The target is a DUF1062 domain-containing protein from Eubacteriales, possibly a single domain of it.

Target sequence: MSCFNRYRWELVPNNLPVVKRSCPKCKCKTSFINTEKFRVNANKNNIDVWLIYQCEKCKSTWNMAIYERVNPREIDKEEYKSFLSNDKDLVKMYSFDIGIYRKNKAEVILENISYKVNKYIIEEGFINADSIITITTKFPLEIRMDKFLSDNLNLSRSKVKFMIDNGYINSNSSNKLMKVKIVNSIELYVKNL

Starting minibinder sequence: MERNKTIPVAETLEEFLRLLASGQEFNLPPGPNGDGELTEEEIEELVEMFEAAKRVERERRRR

Backbone model:
Amino acid sequence: MSCFNRYRWELVPNNLPVVKRSCPKCKCKTSFINTEKFRVNANKNNIDVWLIYQCEKCKSTWNMAIYERVNPREIDKEEYKSFLSNDKDLVKMYSFDIGIYRKNKAEVILENISYKVNKYIIEEGFINADSIITITTKFPLEIRMDKFLSDNLNLSRSKVKFMIDNGYINSNSSNKLMKVKIVNSIELYVKNL
Amino acid sequence: MERNKTIPVAETLEEFLRLLASGQEFNLPPGPNGDGELTEEEIEELVEMFEAAKRVERERRRR
């Protein structure tokens, strides 16, 4: 028996972020939808890779640069195969990489992402023990923690906000929970109220 | 910087292997553009071409 219940929650996104940008054909800001397809070109033994997005209204494309004029030595065999096959895990990895959007000067929208959560019991605590939840990811993610916890703890969003604001839910890194970046894992303390 | 110098693109796997063996400069074929799907066999051939190109460059630098 330990002082805490310990859980591991494996986080798997069900859908991909949308990009908001000006569409030159529609002449307004629209949502660009992830096509889940890469474009790969080689030119003078330099590799270019893009992830393809399409305007939801007019279907004109916007290609988000993943690699620009990269030497083939810098791309391993498995990643190259994954680009050519539009590997779903690789698509997800780049689709959730906030740094890539910043390099492309693109506004990524994360608010409507839903997640599947695989939950495991690691250790049982004493009766009425508080809980430690380790949230793990296969690749870096940025999530809306208040909505996520509301859905997964069966609490109202206002109750989750109350617990966050009063330190009844906190993390080993930050108590600011609007957009939380999870690289490999984050550890949450949840008080049993 | 030369912008429009033309280097041939191998249009078939056989042409790619021939160009690779000759040591000529060439472009790799493009991957999927969202219009069509490559078969598993086509993907494996492109991966093999990619790895072969890396080996040729490595050997050329050693010599």

All structures and outcomes below are computed predictions, unverified by measurement.

## Design 1: N27R

Here N27R lowers predicted binding relative to the parent, the best design so far and at this point the starting sequence. Binder loop residue N27 packs against target N43, whereas the variant cannot be placed on the target with confidence. A long, positive arginine may fit poorly where a compact amide sits, particularly near target K44. The edit is dropped.

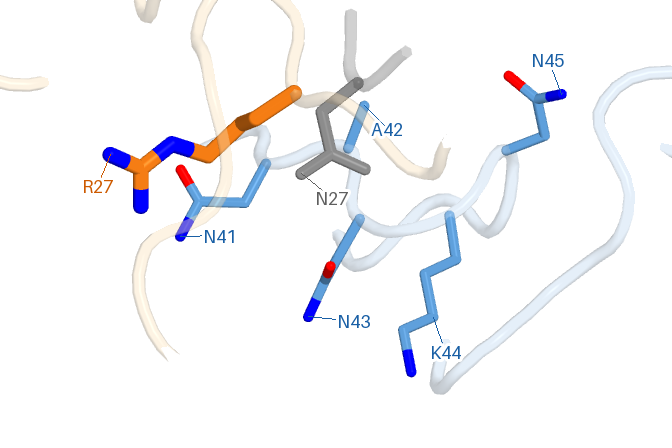
N27R overlaid on the parent's pose near target N41 through N45, with the old side chain gray, the new one orange and target residues blue. Each close-up shows one of several predicted models, with close polar atoms joined by dashes; the discussion ignores those that don't recur across predictions.

## Design 2: G34P

The G34P variant is predicted to bind more strongly than the parent. Binder G34, in a loop, makes a backbone hydrogen bond to target K37. Proline keeps that bond and adds packing against target I52. The ring probably helps by supplying nonpolar surface, and may also stiffen the loop. This design becomes the parent.

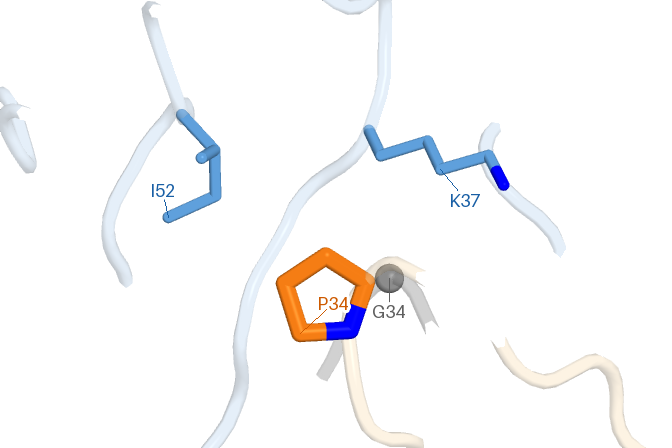
G34P with target K37 and I52.

## Design 3: L38W/F50Y

With L38W/F50Y, the modelled complex seems much more loosely bound. In the parent, binder loop residue L38 rests on target L84, while F50 on the binder's second helix packs among target I47, P72, I75 and Y80. The variant has no reliable pose. Tryptophan may crowd the first site, or the tyrosine hydroxyl may suit the largely nonpolar second site poorly. Neither edit is kept.

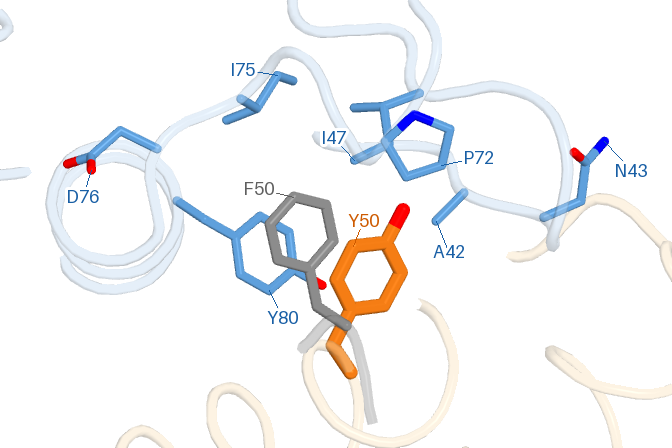
F50Y with target residues including I47, P72, I75 and Y80.

## Design 4: P34F/R61D

Here P34F/R61D weakens computed binding. The first edit removes the binder proline that packs on target I52. The second, on helix 2, replaces an arginine lying close to the like-charged target R73, which should in principle relieve repulsion. The variant's placement is uncertain, so any such benefit may be masked by the loss of the proline. The parent is retained.

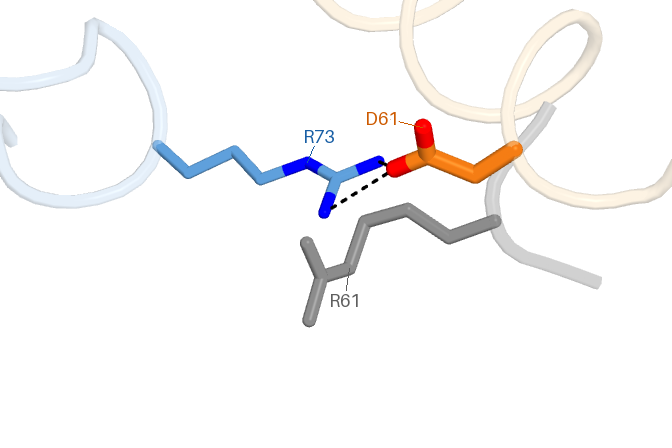
R61D with target R73.

## Design 5: K5F/N27Y/K54N

The K5F/N27Y/K54N variant is expected to bind far less strongly than the parent. Binder K5 has no stable contact, but N27 packs on target N43 and hydrogen bonds to the backbone of target K44. Binder K54, on helix 2, lies against target P72 and R73 and bonds to the backbone of target I75. No dependable pose emerges. Tyrosine may be too bulky at 27, or asparagine too short at 54, and all three edits are discarded.

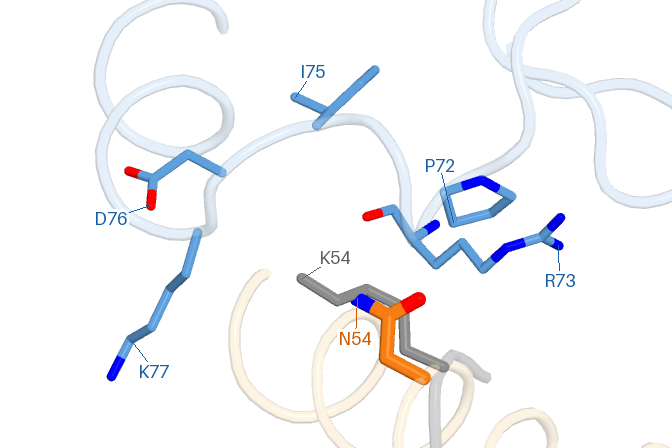
K54N with target P72, R73, I75, D76 and K77.

## Design 6: G31L/F50W/K54F

With G31L/F50W/K54F, the predicted complex seems much looser, and its geometry is unresolved. Binder G31 forms a backbone-to-backbone hydrogen bond with target strand residue V40, an approach that an added side chain could obstruct. Tryptophan may overfill the site held by binder F50, and a phenylalanine side chain at 54 cannot hydrogen bond to the target I75 backbone. Any of these could account for the loss. The parent stands.

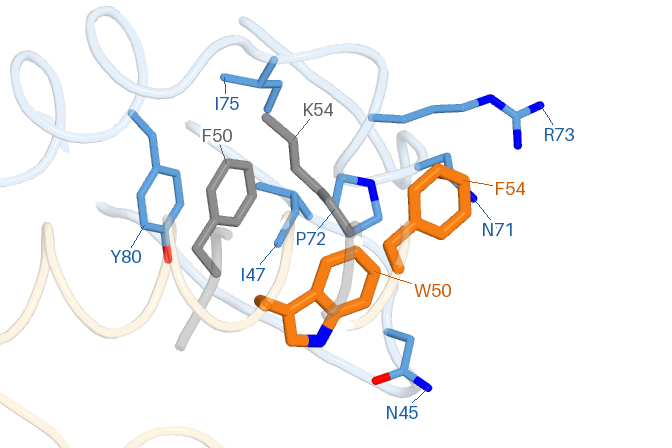
F50W/K54F overlaid on the parent's pose near target I47, P72, R73, I75 and Y80.

## Design 7: V47D

Here V47D sharply lowers predicted binding. Binder V47, on helix 2, packs against target K77 and K81, and the variant has no well-defined position on the target. Although an acid might seem a natural partner for two lysines, valine probably uses their hydrocarbon stems. Aspartate would lose that packing and bring a charge into a partly buried site. Valine stays.

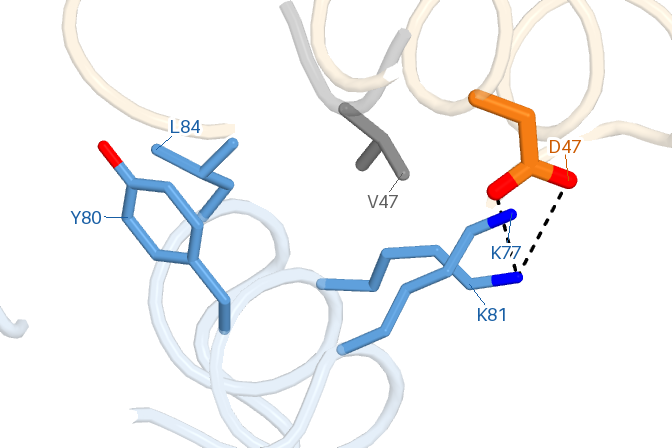
V47D with target K77, Y80, K81 and L84.

## Design 8: F26L/E44Q/L46I

The F26L/E44Q/L46I variant is modelled as binding far less strongly than the parent. Binder F26 only grazes target N45, while on helix 2, E44 forms a salt bridge with target K81 and L46 packs on target L84. The variant is not confidently docked. Neutral glutamine cannot keep the salt bridge, a plausible cause, though the two hydrophobic swaps could also disturb the binder's own packing. None is carried forward.

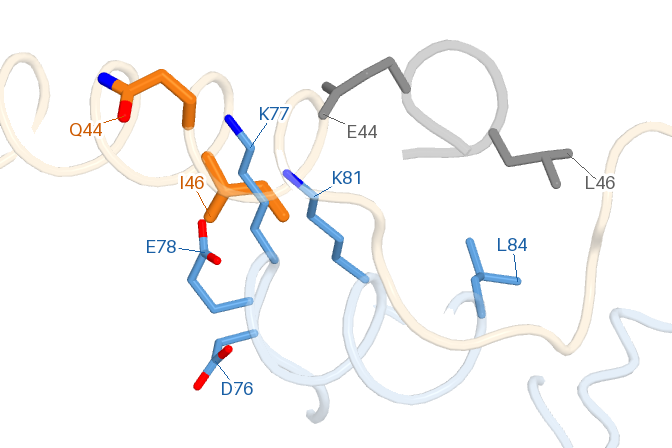
L46I/E44Q overlaid on the parent's pose near target K77, K81 and L84.

## Design 9: D35T

With D35T, the computed complex seems more loosely bound. Binder loop residue D35 has no persistent target contact and the variant lacks a trustworthy pose, so contacts do not explain the result. The aspartate may shape the loop or offer longer-range attraction to target K37. It is retained.

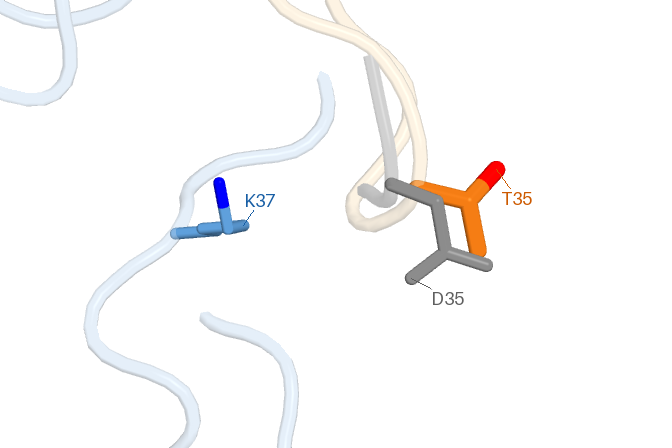
D35T with target K37.

## Design 10: E25D/L28G

Here E25D/L28G reduces predicted binding. In the parent's loop, E25 lightly touches target K44 and L28 packs on target A42. The model cannot settle on a pose for the variant. Glycine removes the packing side chain and adds flexibility, while aspartate shortens the reach toward the lysine, so either could contribute. Both edits are dropped.

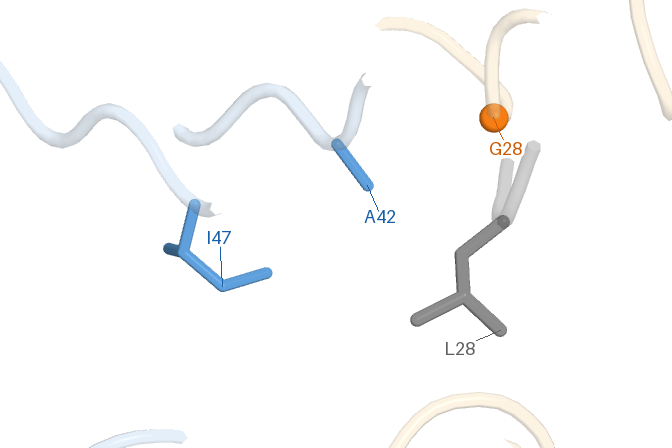
L28G with target A42 and I47.

## Design 11: L20Y/A21E/K54Q

The L20Y/A21E/K54Q variant is expected to bind more strongly than the parent. Binder positions 20 and 21, on helix 1, make no lasting target contact before or after. At 54, glutamine gives up packing on target R73, keeps the packing on target P72 and the hydrogen bond to the I75 backbone, and adds a bond to the P72 backbone. Elsewhere, binder E51 gains a salt bridge with target K77, and binder E57 packs on target N71.

A long, neutral amide plausibly suits this exposed backbone, reaching farther than asparagine without placing a positive charge beside target R73. K54Q is not tested alone, however, so the gain belongs to the set. This design becomes the parent.

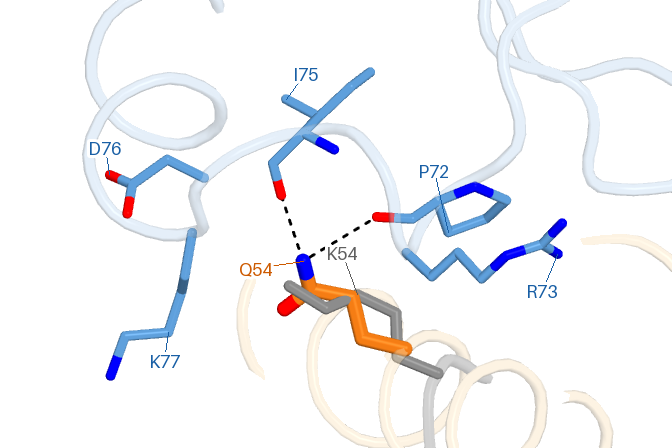
K54Q with target P72, R73, I75, D76 and K77.

## Design 12: N33D

With N33D, the modelled complex seems more tightly bound. Neither side chain makes a steady target contact from this loop position at this stage. Binder N27 picks up packing on target N43, while binder L38 loses its packing on target L84. These shifts do not clearly explain the gain, but attraction between the new acid and nearby target R39 may contribute. The edit is carried forward.

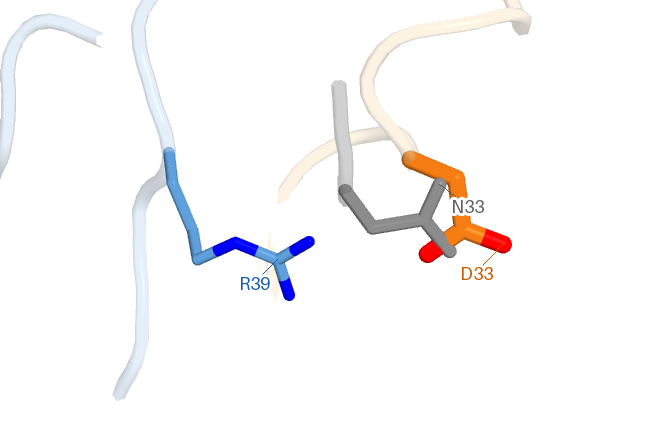
N33D with target R39.

## Design 13: V47N/A53V

Here V47N/A53V greatly weakens computed binding and leaves the pose uncertain. On the parent's helix 2, V47 packs on target K77 and K81, and A53 on target P72. Asparagine, like aspartate before it, puts a polar group where nonpolar packing appears to matter. Valine at 53 may also be too large for the space against the proline. The parent is unchanged.

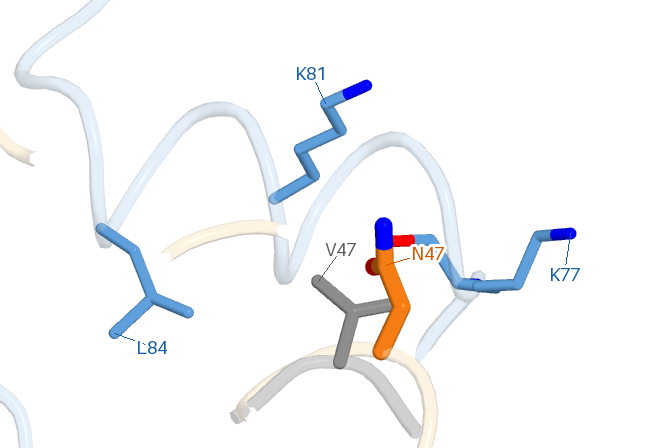
V47N overlaid on the parent's pose near target K77, K81 and L84.

## Design 14: L46S/V47T/E51G

The L46S/V47T/E51G variant is predicted to bind far less strongly than the parent. The edits affect three helix 2 contacts: L46 with target L84, V47 with target K77 and K81, and the packing and salt bridge of E51 with target K77. No convincing pose results. Threonine keeps valine's shape but adds polarity, glycine removes the salt bridge, and both serine and glycine may destabilize the helix. These effects cannot be separated, and the set is discarded.

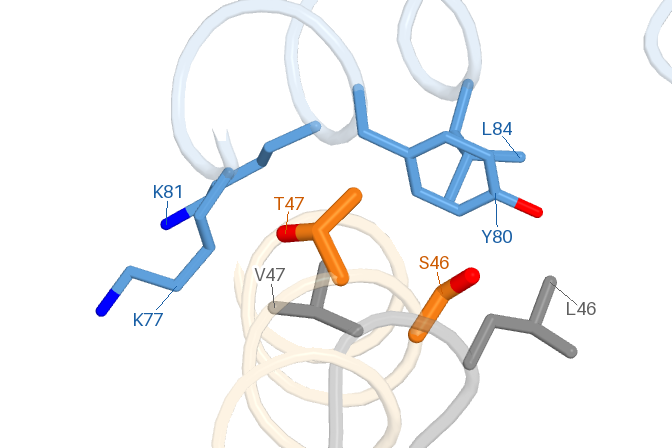
V47T/L46S overlaid on the parent's pose near target K77, Y80, K81 and L84.

## Design 15: L46A/R55E

With L46A/R55E, the predicted complex seems tighter. Binder L46 packs on target L84, whereas alanine only brushes target Y80 and L84. Meanwhile, binder L38 regains its packing on L84, and binder L28 packs on target A42. Position 55, also on helix 2, has no stable contact in either form. Alanine may let neighboring residues settle while preserving the helix, or the charge reversal may suit the basic target surface. Both edits enter the parent.

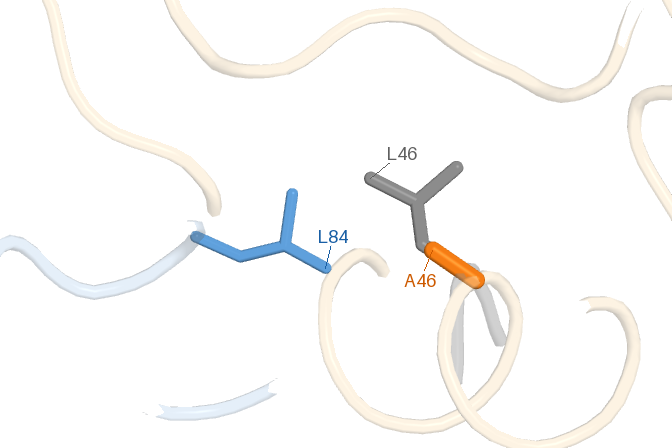
L46A with target L84.

## Design 16: L17E/G36D/E45A

Here L17E/G36D/E45A raises predicted binding. The binder positions lie in helix 1, a loop and helix 2, respectively, and none holds a target contact before or after. Contacts therefore offer no explanation, although a more negative net charge or a change in the binder's conformation could contribute. All three edits are kept.

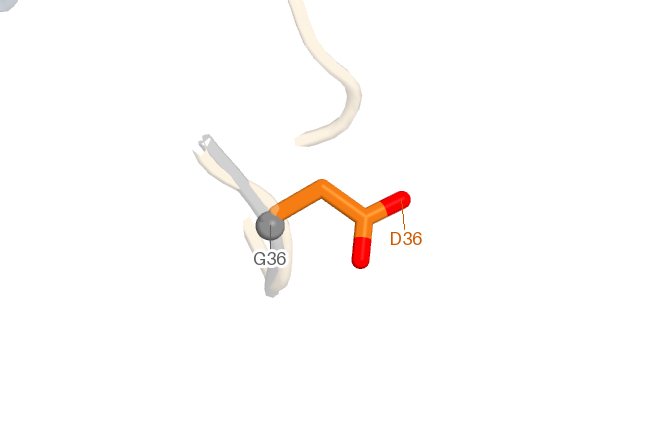
G36D, with no target residue close enough to be drawn.

## Final design and target preferences

Design 16 is the best overall, with a confidently modelled interface and far stronger predicted binding than the start. It carries L17E/L20Y/A21E/N33D/G34P/G36D/E45A/L46A/K54Q/R55E.

Final sequence: MERNKTIPVAETLEEFERLYESGQEFNLPPGPDPDDELTEEEIEAAVEMFEAAQEVERERRRR

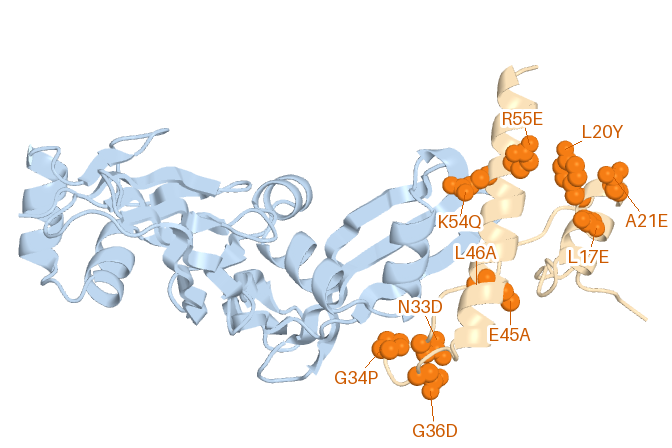
The final complex, with the target pale blue, the binder pale orange and side chains that differ from the start shown as orange spheres.

The predictions favor a binder loop that follows the target's strands. Binder L28 and G31 make backbone hydrogen bonds with target A42 and V40, a compact N27 bonds to target N43 and the K44 backbone, and proline at 34 packs on target I52.

On helix 2, they favor nonpolar packing: phenylalanine at 50 among target I47, P72, I75 and Y80, valine at 47 against target K77 and K81, and alanine at 53 against target P72. Binder I43 and loop residue L38 cover target L84, so alanine suffices at 46. Glutamine at 54 bonds to the target P72 and I75 backbone, and binder E57 bonds to target N45 and N71.

Acids appear well suited to the borders of this basic site. In the final model, binder E25, D33, E44 and E51 form salt bridges with target K44, R39, K81 and K77, respectively. Binder R61 remains beside target R73, and the value of reversing its charge alone is untested.

The predictions argue most directly against aspartate at 47, arginine at 27 and threonine at 35. Combined edits also suggest avoiding other polar residues at 47, larger side chains at 31, 34, 38 and 50, glycine at 28, and loss of the acids at 44 and 51.